A tyrosine lying between the cysteines of a Cys-Ser-Tyr-Cys motif marks the binding site on the target, a thioredoxin fold domain-containing protein from Weeksellaceae. The site also presents a leucine and several positively charged side chains.

Target sequence: MKLAAAFILFLLPTMMFSQSNNESTDKHALEEAQIRRSEAARPLIIFITANWCSYCRLMKKKVFGNANVATKIESGFYFAELNGGYTKPIKWEGKTYWFAPTGAGTGTHELAFHLGAVNGKLSYPTMVILDENNQVLYRYSGYLKSHELLELLGHFKK

Starting minibinder, 77 residues: QIVTVDLSGYTQVDADQMEKLSQFADDEDAEEIVYFINADGNRAALLIYEDGDLWVEIENDDGTKSLYEVEEENIIQ

Structure prediction before any mutation:
């Protein structure tokens, strides 16, 4: 019941922080993306996030979780989340991308930077839409509301 | 991350002031948005969602925004 979930949260905020150590990256979806699109051509949405990004979490829950948005994506797109702090390698287009440290305890995954940087800077959230040949159809850094995302996705399904 | 947010220095603003504040926290996915302003003119918004989720967006002194996920008991008024 809903009270059981509240019971878990009442115990300690630190339990929530322990779960944040699980990086939210769809490695499998990213590595298989080219094969899947060669079999059934659809654009790929890559949602680039960071663990500390509250707007990323809100957008994931409320925009990508919006029923109309979810339906539109499921019917016409492939989707993968890519966390910029992901520490494991990802194969992409025949190349392995690694976590790139930039200082003590800091760094950015090379693939997140490669796909998401605008003018040499990666910010969060960033959404990238690729066609079936990995050509960039759209790249935007910032929060998109559900109606904005729906309108945008409609341009790529003709 | 559920946190405690202190809104005790804020005053809820009415509909006459909402036009200026709607640019602060305009989210059509929210079921309701309650707007606030403090004595320094910094804005805040409580975002209320259909599933019961609560979020607070706060304008910082430097003009940046902070966003917090909260529970009702974690809002200090």
């Amino acid at each position: 019941m809903k009270l059981a979930a509240a019971f878990i949260l009442f115990l300690l905020p630190t339990m929530m922080f322990s779960q944040s150590n699980n990086e939210s990256t769809d490695k499998h979806a990213l590595e298989e993306a080219q094969i899947r699109r060669s079999e059934a051509a659809r654009p790929l949405i890559i949602f680039i996030t960071a663990n500390w990004c509250s707007y990323c979490r809100l957008m994931k829950k409320k925009v990508f979780g919006n029923a109309n948005v979810a339906t539109k994506i499921e019917s016409g797109f492939y989707f993968a989340e890519l966390n910029g702090g992901y520490t494991k390698p990802i194969k992409w287009e025949g190349k392995t991308y690694w976590f790139a440290p930039t200082g003590a305890g800091t760094g950015t995954h090379e693939l997140a930077f490669h796909l998401g940087a605008v003018n040499g800077k990666l910010s969060y959230p960033t959404m990238v839409i690729l066609d079936e040949n990995n050509q960039v159809l759209y790249r935007y850094s910032g929060y998109l509301k559900s109606h904005e995302l729906l309108e945008l996705l409609g341009h790529f399904k003709k | 991350q559920i946190v405690t947010v202190d809104l005790s220095g804020y005053t809820q603003v009415d509909a006459d002031q909402m036009e200026k504040l709607s640019q602060f926290a305009d989210d059509e996915d929210a079921e309701e948005i309650v707007y606030f302003i403090n004595a320094d003119g910094n804005r805040a918004a409580l975002l209320i969602y259909e599933d019961g989720d609560l979020w607070v967006e706060i304008e910082n002194d430097d003009g940046t925004k902070s966003l917090y996920e909260v529970e009702e008991e974690n809002i200090i008024q």

All structures and outcomes here come from computation, not from experiment. In the starting model, the binder's strands lie against a helical stretch of the target that carries Ser54, Tyr55, Arg57, Leu58, Lys61 and Lys62. An acidic binder loop reaches target Asn66, Lys145, Ser146 and His147. Each design makes one or more swaps in the current lead, the best binder so far, and is compared with it.

## Design 1: position 50

Binder glutamate 50, a loop residue with no steady target contact, is swapped to lysine: predicted binding holds steady, and the current lead stays. The lysine also makes no lasting contact, which probably explains why reversing the charge matters so little.

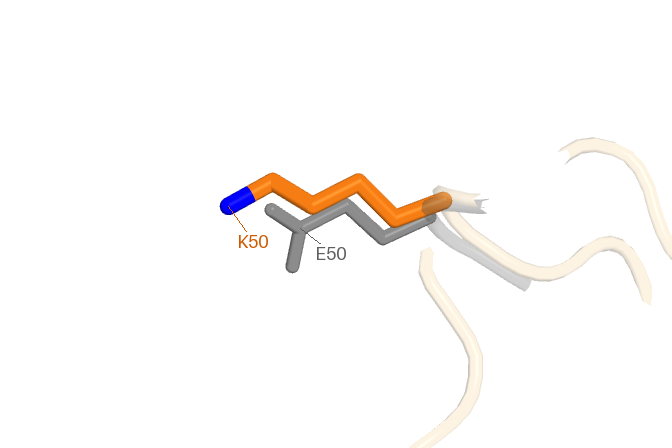
Glutamate 50 to lysine, with the old side chain gray and the new one orange; target residues, blue in the close-ups, are too distant to appear here. Throughout, dashed lines are the polar contacts of just the one model drawn; the text goes by what most predictions agree on, which may be fewer bonds.

## Design 2: position 53

Binder aspartate 53, on strand 3, rests against target Lys62 and forms a salt bridge with it. The aspartate 53 to serine variant is predicted to bind far less tightly than the current lead. It yields no reliable model of the complex. Serine is shorter and uncharged, so loss of the salt bridge is the likely cause.

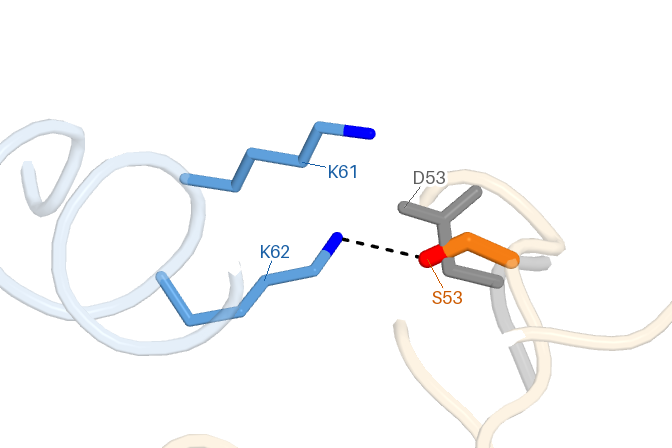
Aspartate 53 to serine, with target Lys61 and Lys62.

## Design 3: position 29

Binder aspartate 29, in the acidic loop, lies against target Lys62 and hydrogen-bonds to Asn66 and Ser146. Swapping aspartate 29 to tyrosine brings a large decline in predicted binding. The binder can no longer be placed with confidence. A bulky, neutral ring probably cannot reproduce the bonds of a compact carboxylate.

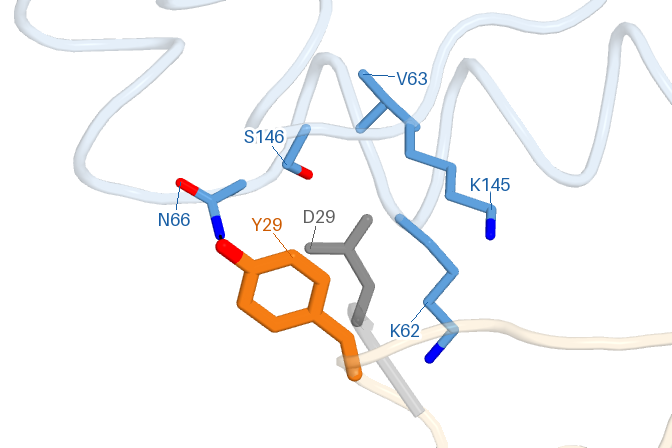
Aspartate 29 to tyrosine, with target Lys62, Asn66 and Ser146.

## Design 4: positions 27, 29 and 69

The binder swaps are aspartate 27 to alanine, aspartate 29 to serine and glutamate 69 to aspartate. Loop residue Asp27 grazes target Leu58, Tyr143 and Lys145, Asp29 bonds to target Asn66 and Ser146, and Glu69 on strand 4 pairs with target Lys61. Predicted binding deteriorates sharply, and no dependable pose emerges. Removing negative charge and shortening a salt-bridging side chain may both hurt, but the effects cannot be separated.

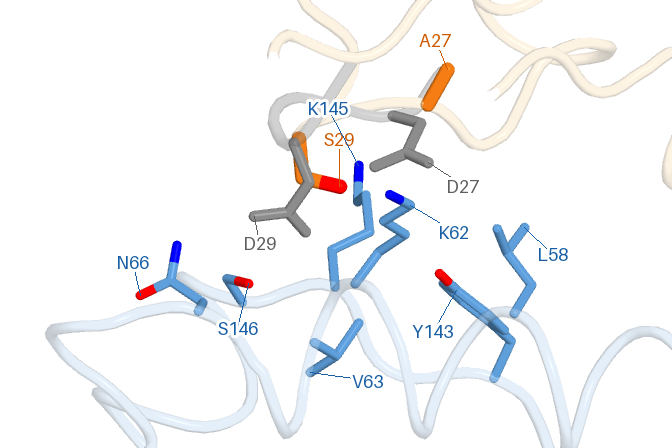
Aspartate 29 to serine and aspartate 27 to alanine, overlaid on the earlier pose near target Leu58, Lys62, Asn66, Tyr143, Lys145 and Ser146.

## Design 5: positions 1, 29 and 67

This design combines glutamine 1 to phenylalanine, aspartate 29 to glutamine and leucine 67 to arginine. Binder Gln1 brushes target Arg57, and Asp29 bonds to target Asn66 and Ser146. Leu67, on strand 4, sits against target Ser54, Tyr55 and Leu58, with a backbone hydrogen bond to Ser54. The variant is expected to bind far less tightly, and its placement is uncertain. Losing Asp29 or bringing arginine to a positive surface could each be responsible.

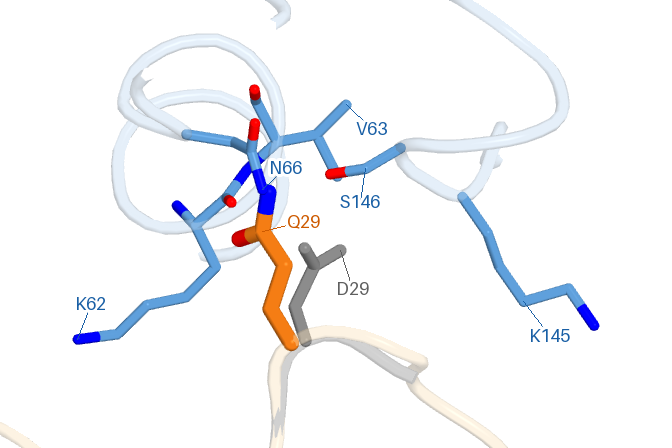
Aspartate 29 to glutamine, overlaid on the earlier pose near target Lys62, Asn66 and Ser146.

## Design 6: position 29

Swapping binder aspartate 29 to threonine, beside target Lys62, Asn66 and Ser146, gives a large decline in computed binding. No convincing complex results. Since a small polar residue fails as tyrosine does, the position appears to need aspartate's charge and geometry.

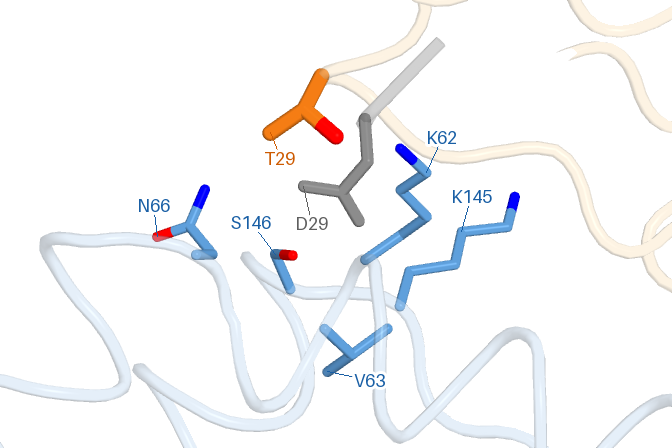
Aspartate 29 to threonine, with target Lys62, Asn66 and Ser146.

## Design 7: positions 26, 49 and 69

The swaps are aspartate 26 to glutamate, tyrosine 49 to phenylalanine and glutamate 69 to glutamine. Binder Asp26, in the acidic loop, and Glu69 form salt bridges with target Lys145 and Lys61, respectively, while Tyr49 on strand 2 covers target Leu58 and Lys62. Predicted binding deteriorates greatly, leaving no trustworthy pose. Glutamine cannot keep the bridge to Lys61, although this design alone cannot assign the blame.

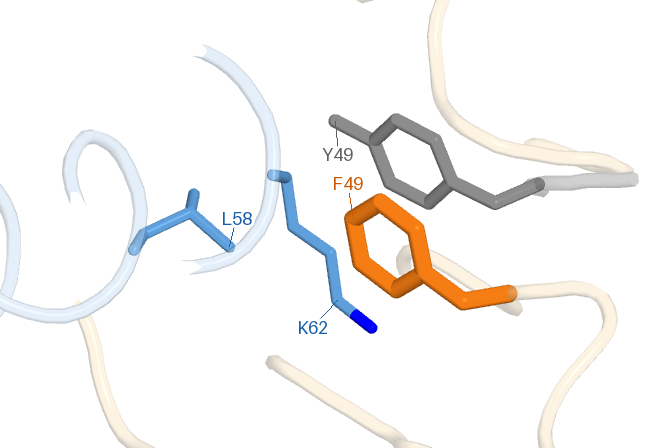
Tyrosine 49 to phenylalanine in the combined variant, with target Leu58 and Lys62.

## Design 8: position 49

Binder tyrosine 49 to phenylalanine is now made alone, removing the hydroxyl from the ring over target Leu58 and Lys62. This variant is predicted to bind more tightly and becomes the current lead.

Phe49 keeps the same partners. Binder Gln23 gains a hydrogen bond to target Tyr55, and binder Phe24 settles against Tyr55 and Leu58, while binder Glu28 loses hydrogen bonds to target Ser146 and His147. A plain ring may better suit leucine and the hydrocarbon stem of lysine. The loss in design 7 therefore seems to involve one or both of its other swaps.

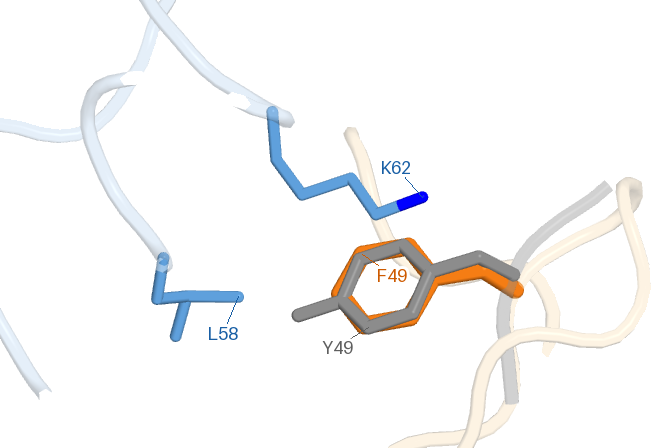
Tyrosine 49 to phenylalanine alone, with target Leu58 and Lys62.

## Design 9: position 23

Binder loop residue Gln23 hydrogen-bonds to target Tyr55 and, through its backbone, to Lys145. Swapping glutamine 23 to serine produces a decline in predicted binding. Ser23 has no steady contact, binder Phe24 leaves target Leu58 and Tyr143, and binder Asp27 leaves target Lys145. New bonds from binder Gln1 to target Arg57 and binder Glu28 to target His147 do not compensate. Glutamine may help seat the whole loop.

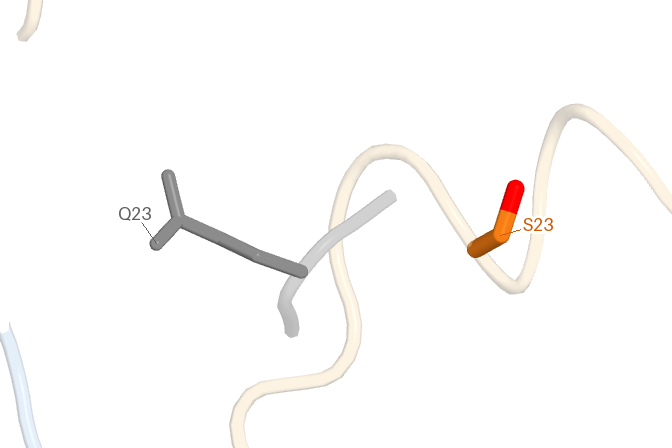
Glutamine 23 to serine, with the old binder overlaid on the new pose and no target residue near enough to draw.

## Design 10: positions 24, 26 and 55

The binder swaps are phenylalanine 24 to serine, aspartate 26 to histidine and tryptophan 55 to methionine. Loop residue Phe24 touches target Tyr55, Leu58 and Tyr143, Asp26 pairs with target Lys145, and Trp55 on strand 3 lies against target Arg57 and Leu58. Modelled binding deteriorates severely, with no reliable pose. Stripping aromatic cover from Leu58 is a plausible cause, but no swap is isolated.

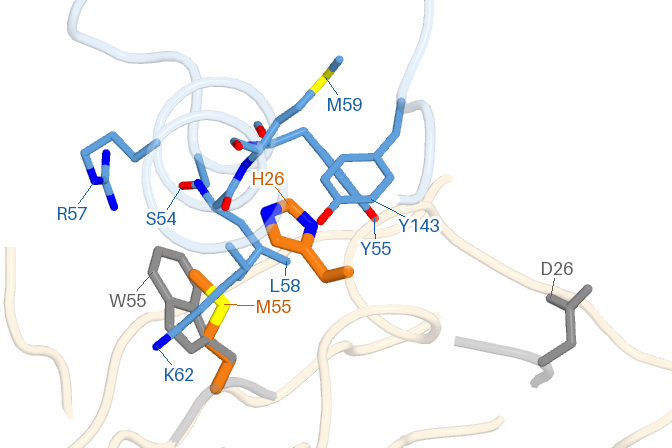
Tryptophan 55 to methionine and aspartate 26 to histidine, overlaid on the earlier pose near target Tyr55, Arg57, Leu58 and Tyr143.

## Design 11: position 49

Binder phenylalanine 49 to isoleucine replaces the ring on target Leu58 and Lys62 with a branched side chain. The variant is predicted to bind far less tightly and cannot be confidently positioned. Hydrophobicity alone seems insufficient: tyrosine and phenylalanine both support a complex, suggesting that the ring's reach and flat face matter.

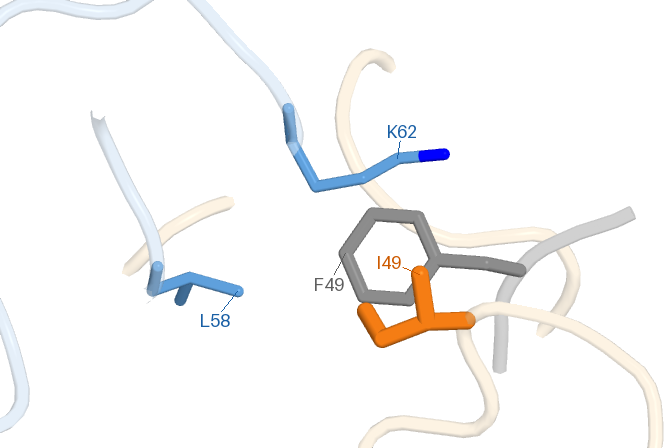
Phenylalanine 49 to isoleucine, with target Leu58 and Lys62.

## Design 12: position 30

Binder loop residue Ala30 has no steady target contact. Swapping alanine 30 to isoleucine yields an improvement in predicted binding, and the swap is carried forward. Ile30 makes no lasting contact either, and hydrogen bonds from binder Gln23 to target Tyr55 and from binder Asp29 to the backbone of target Ser146 disappear. The contacts do not explain the gain, though a branched residue might stiffen the loop.

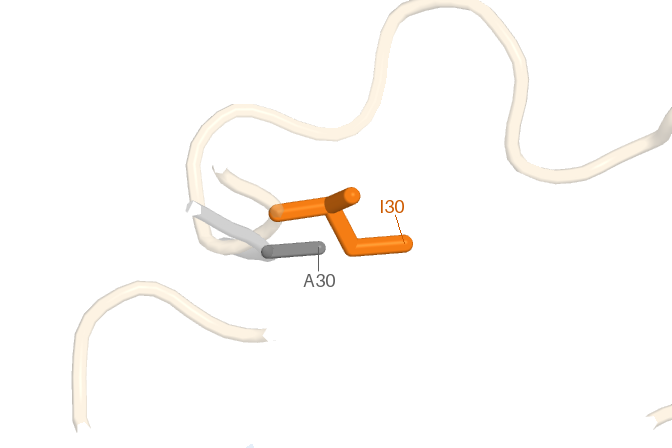
Alanine 30 to isoleucine, with no target residue near enough to draw.

## Design 13: position 1

Binder glutamine 1, which only brushes target Arg57, is swapped to leucine: computed binding holds steady, and the current lead is unchanged. Leucine touches Arg57 just as lightly, so this chain end probably contributes little.

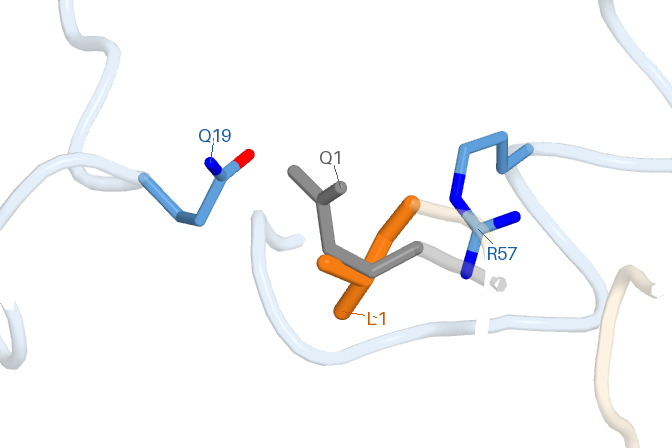
Glutamine 1 to leucine, with target Gln19 and Arg57.

## Design 14: positions 3, 26 and 31

This design combines valine 3 to alanine, aspartate 26 to glycine and glutamate 31 to arginine. Binder Val3, in a loop, and Glu31, on strand 1, lack steady contacts, and Asp26 by now only grazes target Lys145 and His147. The variant is predicted to bind more tightly, and all three swaps enter the current lead.

Gly26 skims His147, while Ala3 and Arg31 do not engage the target, so the contacts offer no explanation. Glycine might ease the loop's turn, but no single swap can be credited.

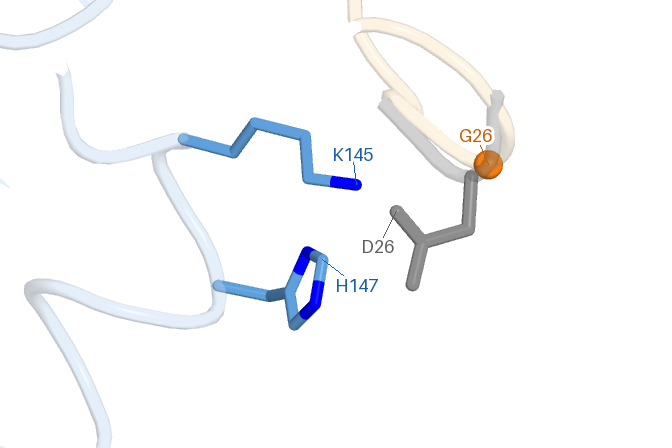
Aspartate 26 to glycine, with target Lys145 and His147.

## Design 15: position 67

Binder Leu67 nestles against target Ser54, Tyr55 and Leu58. Swapping leucine 67 to glutamine causes a large decline in predicted binding.

Gln67 keeps the backbone bond to Ser54 and adds hydrogen bonds to Ser54 and the Tyr55 backbone, but no longer touches Leu58. Binder Gln23 gains contact with target Tyr55 as binder Phe24 loses it. Binder Asp53 stops resting on target Lys62, and binder Glu69 loses a salt bridge that the current lead makes with target Arg57. The added hydrogen bonds apparently cannot replace the nonpolar fit, perhaps because polar groups must shed water to form them.

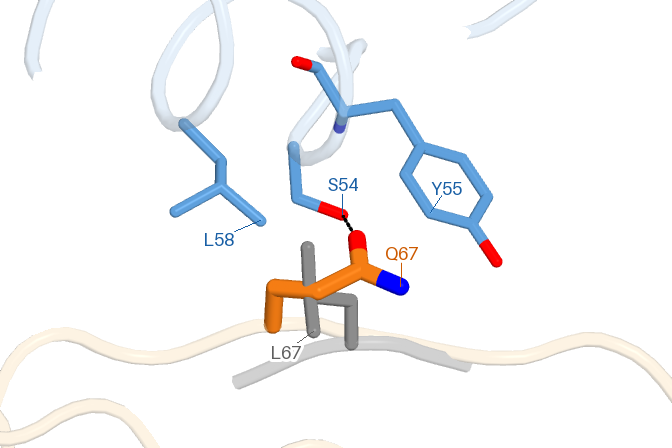
Leucine 67 to glutamine, with target Ser54, Tyr55 and Leu58.

## Design 16: position 71

Binder glutamate 71, a loop residue without steady target contact, is swapped to threonine: predicted binding deteriorates versus the current lead. Thr71 also has no stable partner, but the pose shifts and binder Glu69 loses its bridge to target Arg57. The negative charge may help orient the binder from a distance.

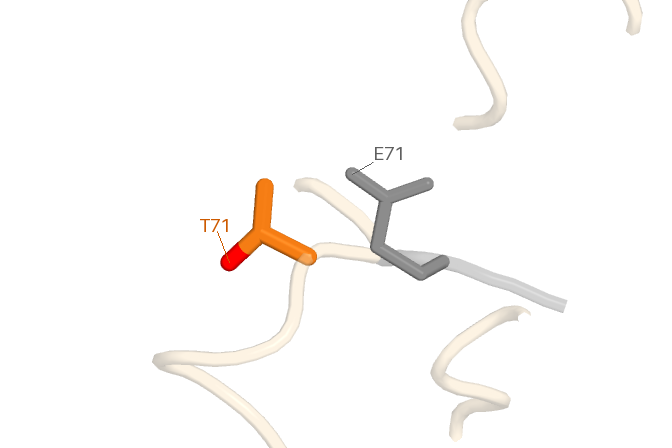
Glutamate 71 to threonine, with no target residue near enough to draw.

## Design 17: positions 21, 22 and 39

The binder swaps are leucine 21 to phenylalanine in helix 1, and serine 22 to aspartate and alanine 39 to glutamate in loops. None of the old residues steadily touches the target. The variant is expected to bind about as tightly as the current lead and is not kept. The new residues also stay off the interface, suggesting that extra negative charge does not help everywhere.

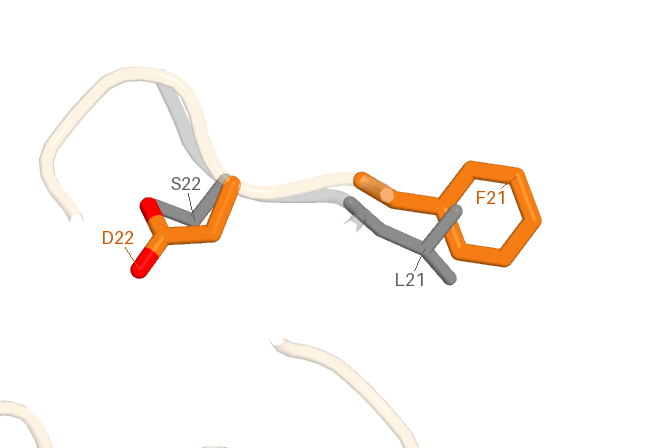
Leucine 21 to phenylalanine and serine 22 to aspartate, with no target residue near enough to draw.

## What the predictions favor

The best binder is design 14, predicted to bind far better than the start. It carries valine 3 to alanine, aspartate 26 to glycine, alanine 30 to isoleucine, glutamate 31 to arginine and tyrosine 49 to phenylalanine.

Final sequence: QIATVDLSGYTQVDADQMEKLSQFAGDEDIREIVYFINADGNRAALLIFEDGDLWVEIENDDGTKSLYEVEEENIIQ

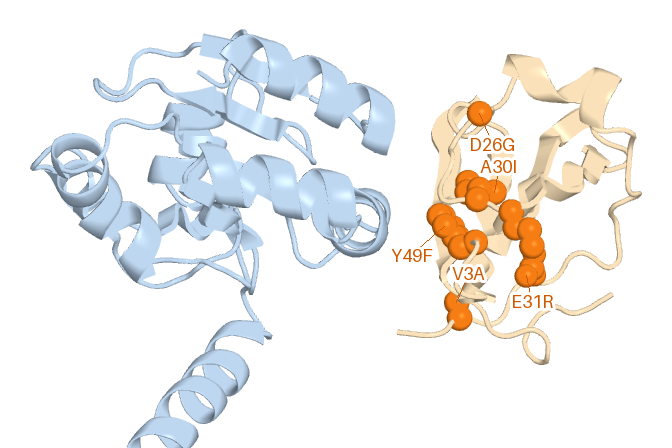
The final complex, with the target pale blue, the binder pale orange and the side chains that differ from the start as orange spheres.

The predictions favor nonpolar cover around target Leu58 and Tyr55, supplied by binder Phe24, Phe49, Trp55 and Leu67. Single swaps support an aromatic ring at position 49, preferably phenylalanine, and leucine at 67. The evidence for binder Phe24 and Trp55 rests on their contacts and a combined swap.

Around this core, the models favor well-placed acids: binder Asp51 and Asp53 at target Lys62, Glu69 at target Arg57 and Lys61, and Asp29 at target Asn66 and Ser146. Binder Glu57 and Glu28 add hydrogen bonds to target Tyr55 and His147, respectively, although they, like Asp51, are untested. The binder loop holds target Lys145 through the backbones of Gln23 and Ala25, and does better with glutamine at 23 and isoleucine at 30.

The predictions argue against replacing binder Asp29, removing the charge at 53 or 71, losing the ring at 49, or trading the nonpolar fit at 67 for extra hydrogen bonds.